# Nanobody substitutions against a Pinctada imbricata recombinase domain-containing protein

Target, the recombinase domain-containing protein (possibly a single domain of it): MRDNLMFYNIPEEHDENCSELIGTFMERNLKIPGAKDGVKIERAHRIGKRRRGGHRPIVAKFHSFQDREKVRSASKQLEGTDYGIGQQFPKAVQERRRILIDVMKRERARGKTCTLTVDRLYVNNELYAGPEVTWGKRQQ

Starting nanobody, numbered sequentially rather than by an antibody scheme: QVQLVESGGGLVQAEGSLRLSCLVSGDDFEYYTLGWYRQAPGKQREFVARIFMDDNTQYADSVRGRFTISKDNSKKTLYLQMGSLQPEDTAVYYCRLFPKDAYWGQGTQVTVSS

In silico complex, binder last:
Amino acid sequence: MRDNLMFYNIPEEHDENCSELIGTFMERNLKIPGAKDGVKIERAHRIGKRRRGGHRPIVAKFHSFQDREKVRSASKQLEGTDYGIGQQFPKAVQERRRILIDVMKRERARGKTCTLTVDRLYVNNELYAGPEVTWGKRQQ
Amino acid sequence: QVQLVESGGGLVQAEGSLRLSCLVSGDDFEYYTLGWYRQAPGKQREFVARIFMDDNTQYADSVRGRFTISKDNSKKTLYLQMGSLQPEDTAVYYCRLFPKDAYWGQGTQVTVSS
Repeated sequence: MRDNLMFYNIPEEHDENCSELIGTFMERNLKIPGAKDGVKIERAHRIGKRRRGGHRPIVAKFHSFQDREKVRSASKQLEGTDYGIGQQFPKAVQERRRILIDVMKRERARGKTCTLTVDRLYVNNELYAGPEVTWGKRQQ
Repeated sequence: QVQLVESGGGLVQAEGSLRLSCLVSGDDFEYYTLGWYRQAPGKQREFVARIFMDDNTQYADSVRGRFTISKDNSKKTLYLQMGSLQPEDTAVYYCRLFPKDAYWGQGTQVTVSS
């Protein structure tokens, strides 16, 4: 998971090669010179069921964590575009994040500073330990 | 055909809060990427925040830490919780649906007074 990145809104093509699409994207859209040859993609593929109304995200596994981080940090080049880059989270982490996002909305509406790091929420720089964290992790 | 209707704008004092809503008509709401943009008088429309189908989010640097984008799939509604508002946040705010076919709402005015 730590060597993976998600790529959003890259148009789907018939018989597409996702590694080639990501290579072109890194050079043209992320402005990383020589990335097609210099940043090795171990594998890349679309995630999820094909549906109307959108392009499925591409998950790409990088051979090198350093290259993955170089690509992730270049995401500022996407400002003003329809494209996005994000971390891939395991399903269990995604579910915990959804719960914590609701807490974050509540606390930010109350004027608090919030930071969500993977599946930990900090409220005013203190780790949130409320019932949503306990119950969401343990049960039910 | 998709329609987007923004609401929740208004006049608020600096350091105040507002919550914008965008009701999205149509099927497949949970599978779209949705976002907020804003346009101040005399300026180009700029990106504010967006949420992808897997709930990953992206924010403009100018609003990071102050604004929270979220959605409710059952209500087909996109939200923007805006906190710590400043006069430079004054703009018409638009919701947008991705991908290629750029659907936009009519916009809702947010005015932050000092």

All structures and binding effects described here are predictions, and none has been measured.

## Step 1: D55G/P99S

D55G/P99S is computed to be unfavorable, so the starting nanobody remains the template, the best design so far. Its Pro99 in CDR3 rests against target Gly54 and His55, while its Asp55 in CDR2 only grazes target Arg98. The variant cannot be placed reliably. Both substitutions may loosen their loops, but their effects cannot be separated.

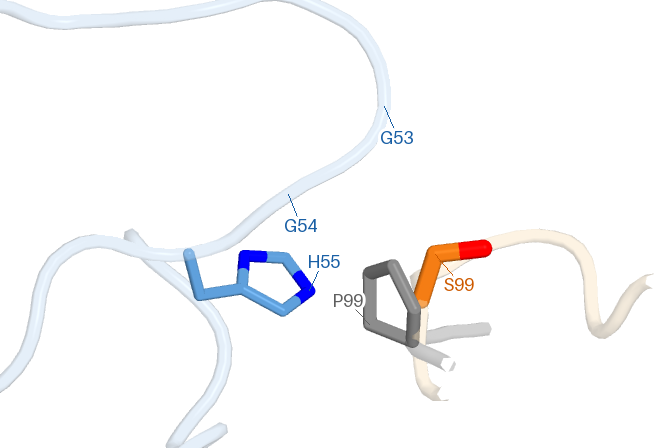
P99S beside target Gly53, Gly54 and His55, with the old side chain gray, the new one orange and target residues blue. Dashes in these pictures mark polar contacts in a single prediction; the text counts only contacts that most of the models share.

## Step 2: M53F/K100R

The M53F/K100R variant is less likely to bind, by the model, and is dropped. In the template, Met53 in CDR2 lies against target Pro57, and Lys100 in CDR3 has no stable partner. A rigid ring may fit worse than flexible methionine, though the variant yields no dependable structure to check.

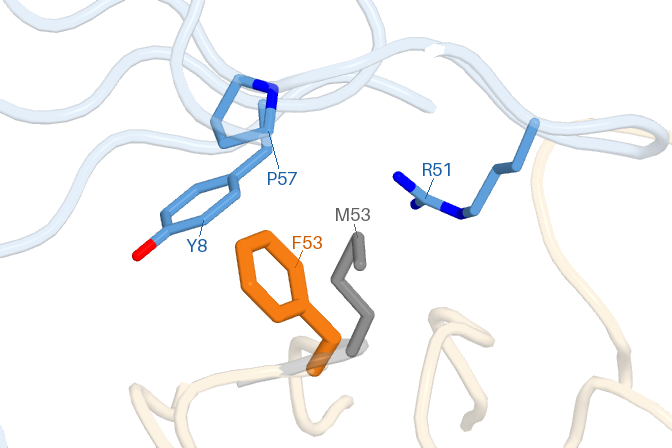
M53F near target Tyr8, Arg51 and Pro57.

## Step 3: T33N/Y59D

With T33N/Y59D the modelled interaction gets stronger, and both substitutions enter the template. Binder Asn33 in CDR1 keeps threonine's hydrogen bond to target Asn9, while position 59 in CDR2 trades a marginal contact with target Arg108 for one with Glu79.

Elsewhere, binder Phe47, Arg50 and Thr68 gain contacts with target Glu79, the Leu78 backbone and Lys105, respectively. Binder Tyr32 and Pro99 lose theirs with the target's Gly53–His55 loop. The benefit may come from this resettling.

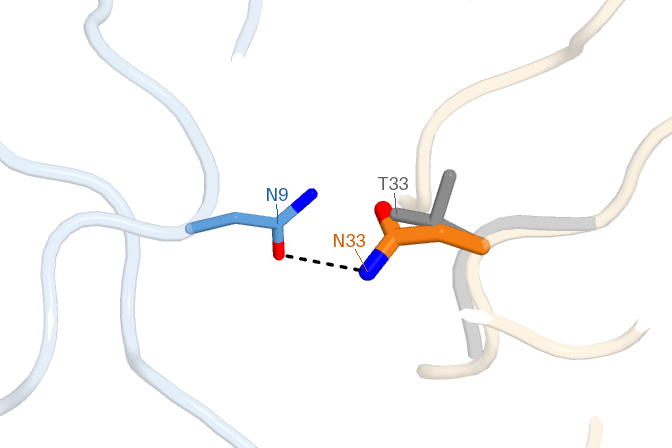
T33N beside target Asn9.

## Step 4: K100N

K100N leaves predicted binding about the same and is not kept. Binder Lys100 now touches target Gly53, a contact that asparagine gives up. Binder Thr68 also stops packing against target Arg108. Neither contact seems to matter much.

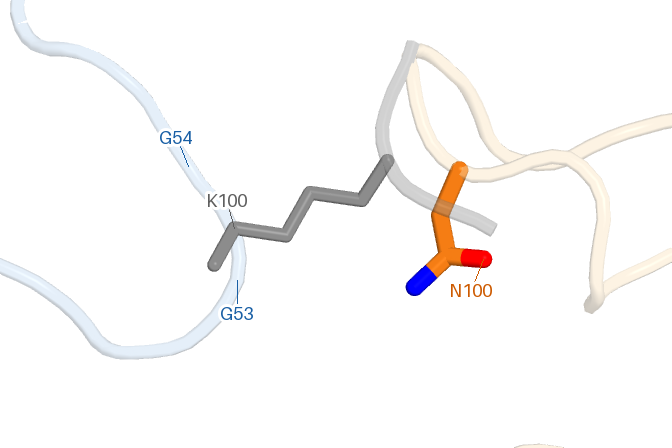
K100N near target Gly53 and Gly54.

## Step 5: D59T/R96N

D59T/R96N is expected to give a weaker binder, so the template stands. Binder Thr59 skims target Glu79 just as aspartate does. In CDR3, however, the short, neutral Asn96 cannot replace arginine's salt bridge to target Asp82, which is the likelier cause. Binder Arg50, Met53 and Pro99 also lose contacts with target Leu78, Pro57 and Asn9, respectively.

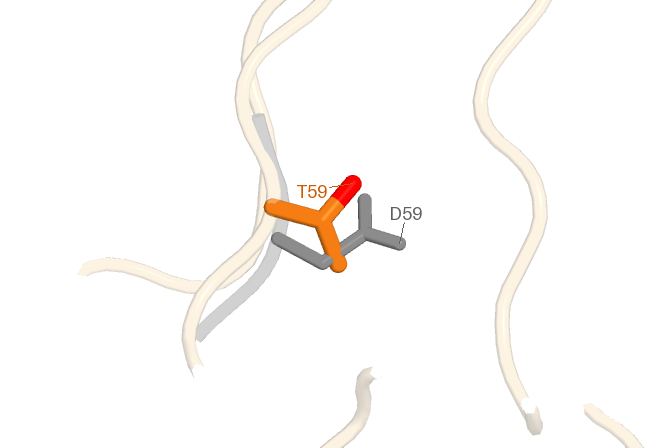
D59T, with no target residue near enough to draw.

## Step 6: D59A/P99T

D59A/P99T is computed to be strongly unfavorable and is discarded. The template's Asp59 hardly reaches the target, whereas its Pro99 sits against target Asn9 and Asp82. Proline may hold CDR3 in shape, but the variant has no trustworthy placement, and either substitution could be responsible.

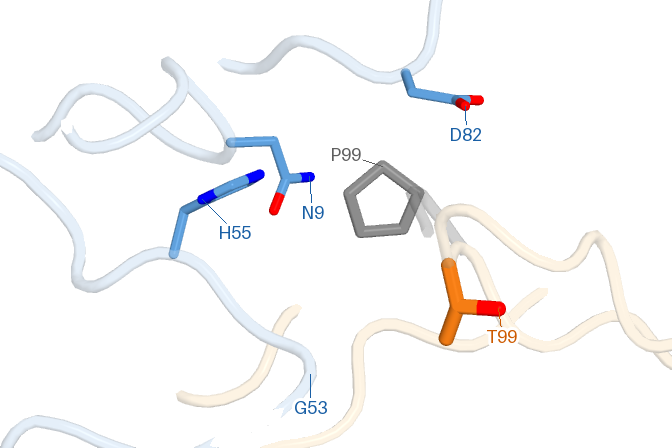
P99T overlaid on the template's pose, with target Asn9, Gly53, His55 and Asp82.

## Step 7: F52Y/K100R

After F52Y/K100R the modelled interaction is essentially unchanged, and the template is retained. In CDR2, Tyr52 keeps phenylalanine's contact with target Tyr8 but not with Gly84. Binder Arg100 only brushes target Gly53. A different aromatic ring thus appears tolerable at position 52.

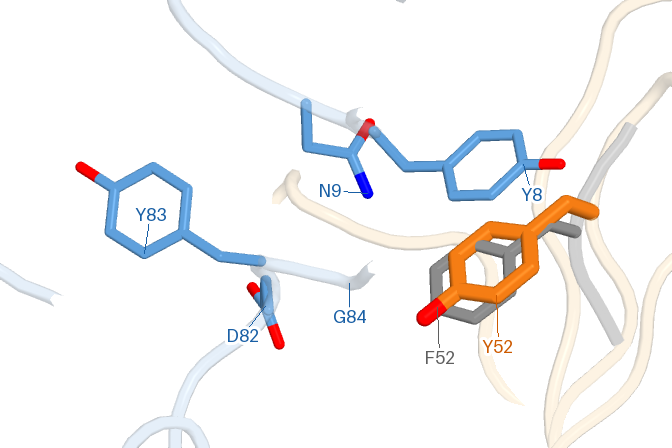
F52Y among target Tyr8, Asn9, Asp82, Tyr83 and Gly84.

## Step 8: F52L/R96K

F52L/R96K makes the nanobody far less likely to bind, by the model, and is rejected. It replaces both the ring lying against target Tyr8 and Gly84 and the arginine paired with target Asp82, and no reliable complex emerges. Keeping hydrophobicity and charge is apparently insufficient, so shape or reach may matter at one or both sites.

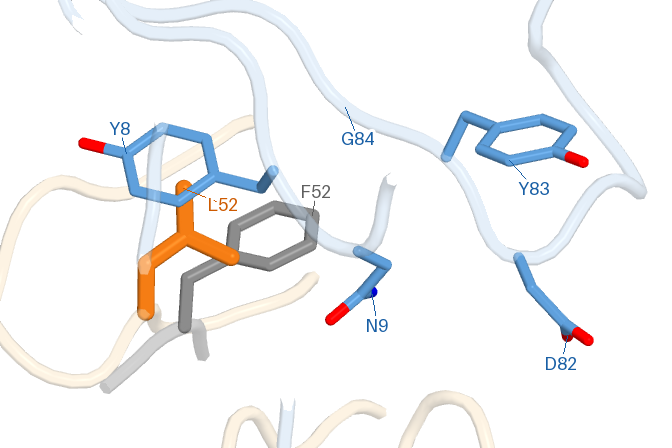
F52L among target Tyr8, Asn9, Asp82, Tyr83 and Gly84.

## Step 9: R50K

The R50K variant is expected to be a stronger binder and becomes the template. Like arginine, Lys50 in CDR2 donates hydrogen bonds to the backbone of target Leu78, Thr81 and Tyr83. Its compact ammonium group may suit this cluster of carbonyls better and let its neighbors settle in. Consistent with that, binder Phe47 gains contact with target Gly80, and binder Gln58 reaches target Glu79 and the Ser75 backbone.

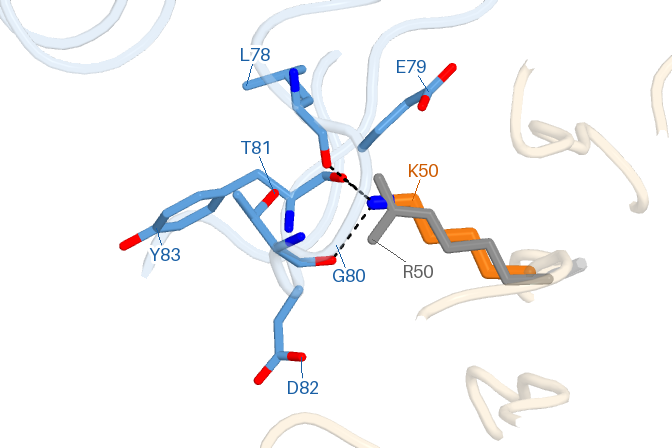
R50K beside the target stretch from Leu78 to Tyr83.

## Step 10: F52R/N56Q

With F52R/N56Q the modelled interaction gets much weaker, and neither substitution is kept. Binder Phe52 normally nestles against target Tyr8, Tyr83 and Gly84, while binder Asn56 hydrogen-bonds to target Tyr8 and the Gln87 backbone. A new charge and a longer amide could disrupt this patch, although the variant's position is too uncertain to tell.

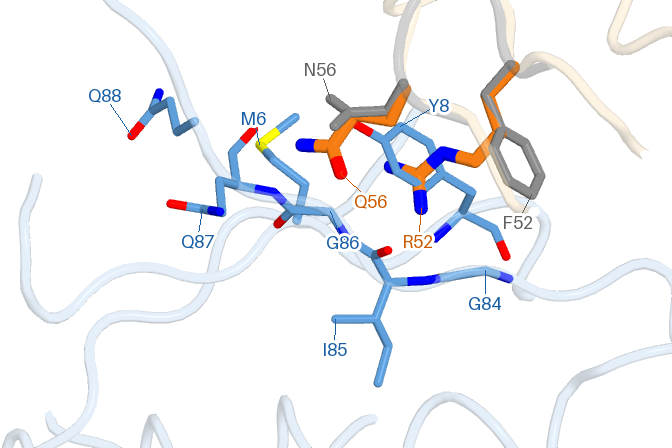
F52R/N56Q overlaid on the template's pose, with target Met6, Tyr8 and Gly84 to Gln88.

## Step 11: Y32R

Y32R is computed to be roughly neutral, so the template stays. Tyr32 in CDR1 has no lasting contact, whereas arginine touches target Gly53 and hydrogen-bonds to its backbone. Binder Pro99 meanwhile loses contact with target Asp82, which may offset the gain.

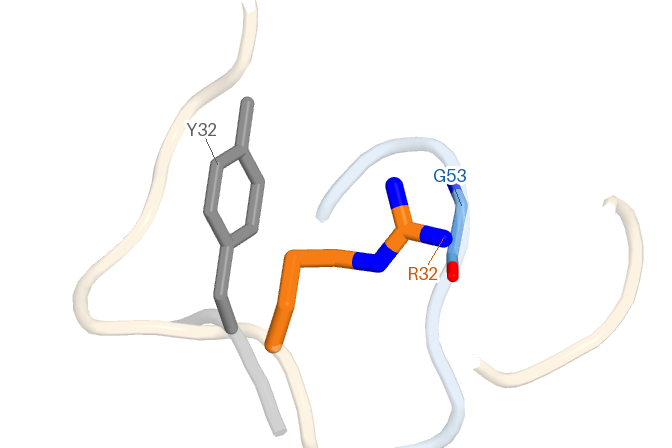
Y32R beside target Gly53.

## Step 12: N56Y

N56Y is expected to give a weaker binder and is set aside. The CDR2 tyrosine still lies against target Tyr8 and Gly86, but exchanges asparagine's hydrogen bonds to target Tyr8 and Gln87 for one to the Ile85 backbone. Binder Gln58 also loses target Ser75 and Glu79. The small amide seems to fit better than a bulky ring.

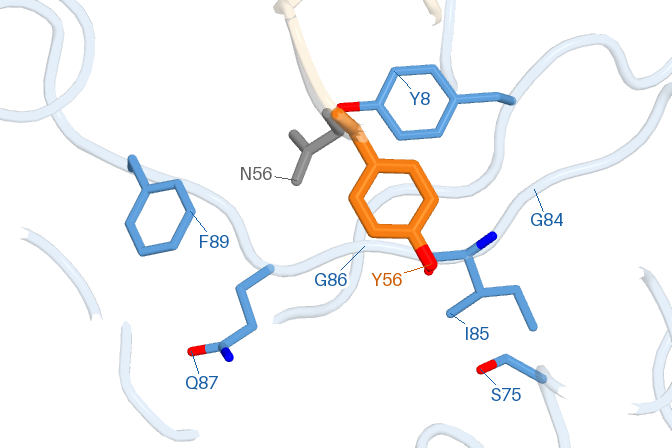
N56Y with target Tyr8, Ser75, Gly84 to Gln87, and Phe89.

## Step 13: Y31Q/D54H

The Y31Q/D54H variant is more likely to bind, by the model, and is carried forward. Gln31 in CDR1 preserves the contact with target Arg51. His54 in CDR2 keeps the hydrogen bond to target Tyr8, though not the packing. Farther away, framework Asp61 gains a salt bridge to target Lys76. The local contacts do not explain the improvement.

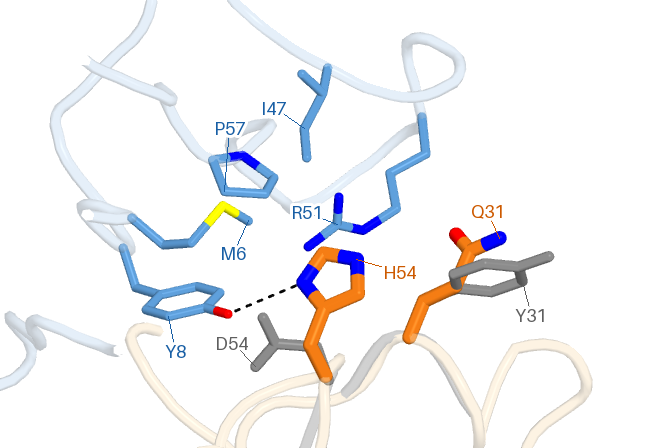
Y31Q/D54H with target Met6, Tyr8, Ile47, Arg51 and Pro57.

## Step 14: Q31Y/Y32R/M53G

Q31Y/Y32R/M53G is computed to be unfavorable and is not adopted. Binder Tyr31 still meets target Arg51, and binder Arg32 again bonds to target Gly53. Glycine, however, removes binder Met53's packing against target Tyr8 and Pro57, and neighboring His54 loses its hydrogen bond. A less filled, more flexible CDR2 is a plausible cause.

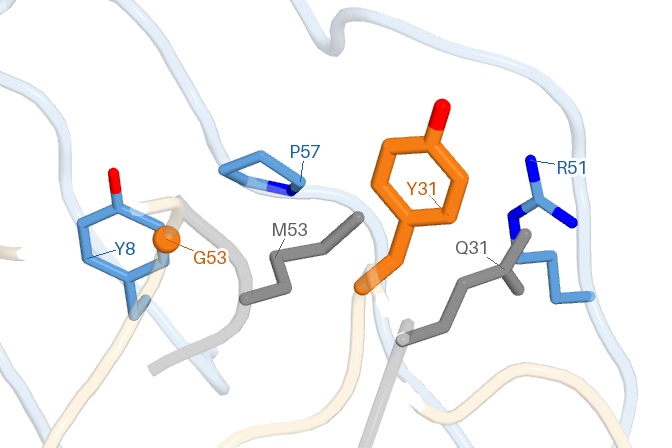
M53G and Q31Y with target Tyr8, Arg51 and Pro57.

## Step 15: Q31Y/Y32R/N33T

With Q31Y/Y32R/N33T the modelled interaction gets stronger, and all three join the template. Binder positions 31 and 33 regain their starting residues and keep their partners, target Arg51 and Asn9. Binder Arg32 and the Lys100 backbone both hydrogen-bond to the backbone of target Gly53, while binder Pro99 and Lys100 gain contact with target Gly54.

Step 14 shares the first two substitutions, so the difference lies in keeping Met53, restoring Thr33, or both.

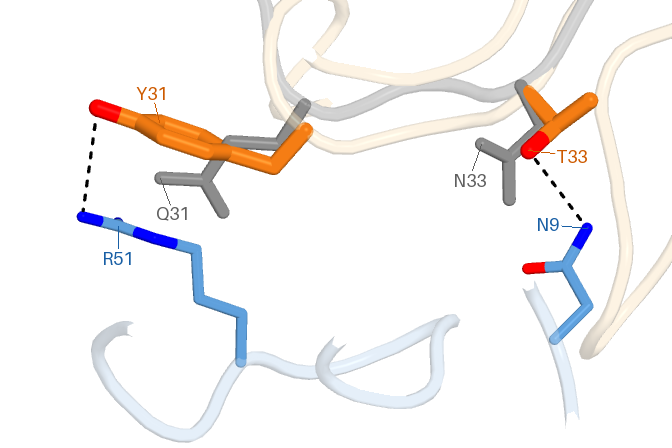
Q31Y and N33T with target Asn9 and Arg51.

## Step 16: D28Y/R96H

D28Y/R96H is expected to give a much weaker binder and is dropped. Tyr28 in CDR1 leans on target Arg51 and Arg52, where aspartate makes only glancing contact with Arg51. But the binder's salt bridge from position 96 to target Asp82 disappears, along with CDR3 contacts to target Gly53 and Gly54. Histidine is short and mostly uncharged, and these losses probably outweigh the new packing.

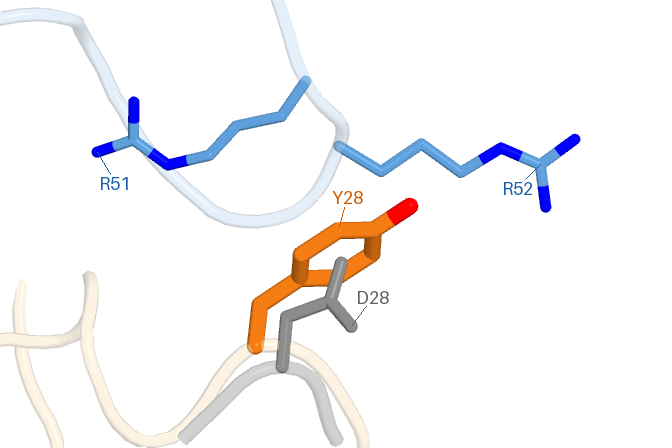
D28Y beside target Arg51 and Arg52.

## Step 17: Y31F

Y31F makes little difference to predicted binding, and the template keeps tyrosine. Either ring rests on target Arg51, so the hydroxyl appears dispensable. Binder Lys100 loses its backbone hydrogen bond to target Gly53 at no evident cost.

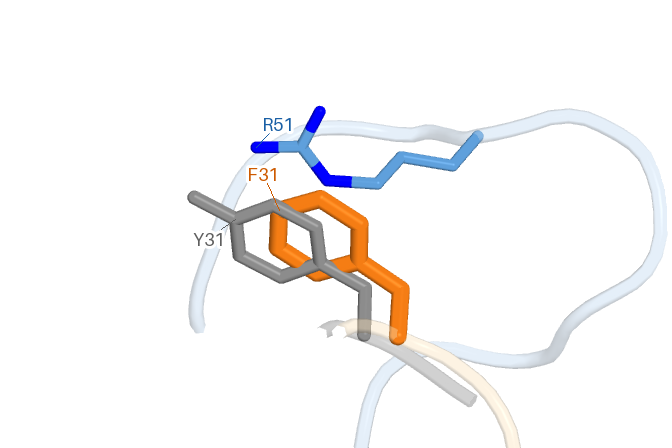
Y31F beside target Arg51.

## Step 18: K50R/F98G

The K50R/F98G variant is less likely to bind, by the model, and is not retained. Binder Arg50 bonds to the backbone of target Leu78, Glu79 and Thr81, missing lysine's bond to Tyr83. In CDR3, Gly98 lacks the ring that covers target Asp82. Step 9 suggests that returning to arginine has a cost, while glycine's share is unresolved.

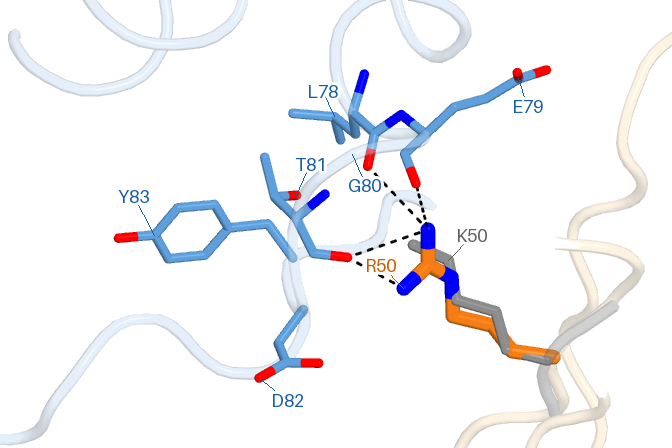
K50R beside the target stretch from Leu78 to Tyr83.

## Final design

The best design overall is the template from step 15: QVQLVESGGGLVQAEGSLRLSCLVSGDDFEYRTLGWYRQAPGKQREFVAKIFMHDNTQDADSVRGRFTISKDNSKKTLYLQMGSLQPEDTAVYYCRLFPKDAYWGQGTQVTVSS

It differs from the start by Y32R/R50K/D54H/Y59D and is expected to be a much stronger binder, with a confidently modelled interface.

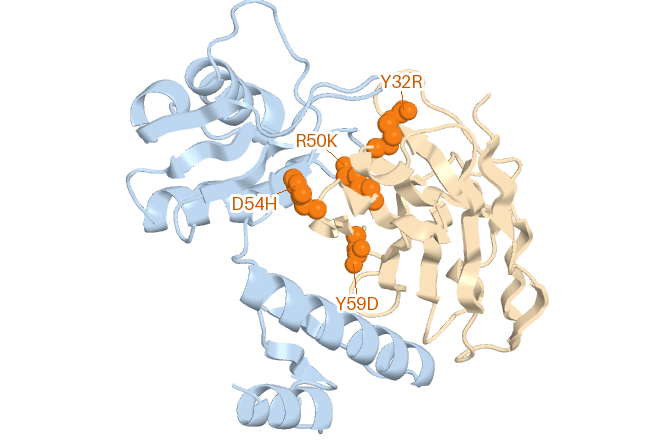
The final complex, with the target pale blue, the binder pale orange and side chains that differ from the start as orange spheres.

## What the predictions favor

At the target's Leu78–Tyr83 stretch, the predictions favor two distinct cations on the binder: Lys50 for the backbone carbonyls and Arg96 for target Asp82. Lys50 is the only improvement isolated by a single substitution. Every replacement of Arg96 fares worse, though always alongside another change.

Around target Tyr8, they favor an aromatic ring at binder position 52, methionine at 53, a hydrogen-bonding residue such as histidine at 54, and asparagine at 56. Target Asn9 takes a small polar partner at binder position 33, and the target's Gly53–His55 loop is met by binder Arg32, Pro99 and Lys100. The framework adds salt bridges to target Lys76 and Glu79 and hydrogen bonds to Lys105 and Arg108.

Binder positions 31 and 100 appear tolerant. The predictions argue against a bulky ring at 56 and, on the evidence of combined substitutions, against removing Pro99, placing glycine at 53 or 98, or giving up the salt bridge to target Asp82 for extra packing elsewhere.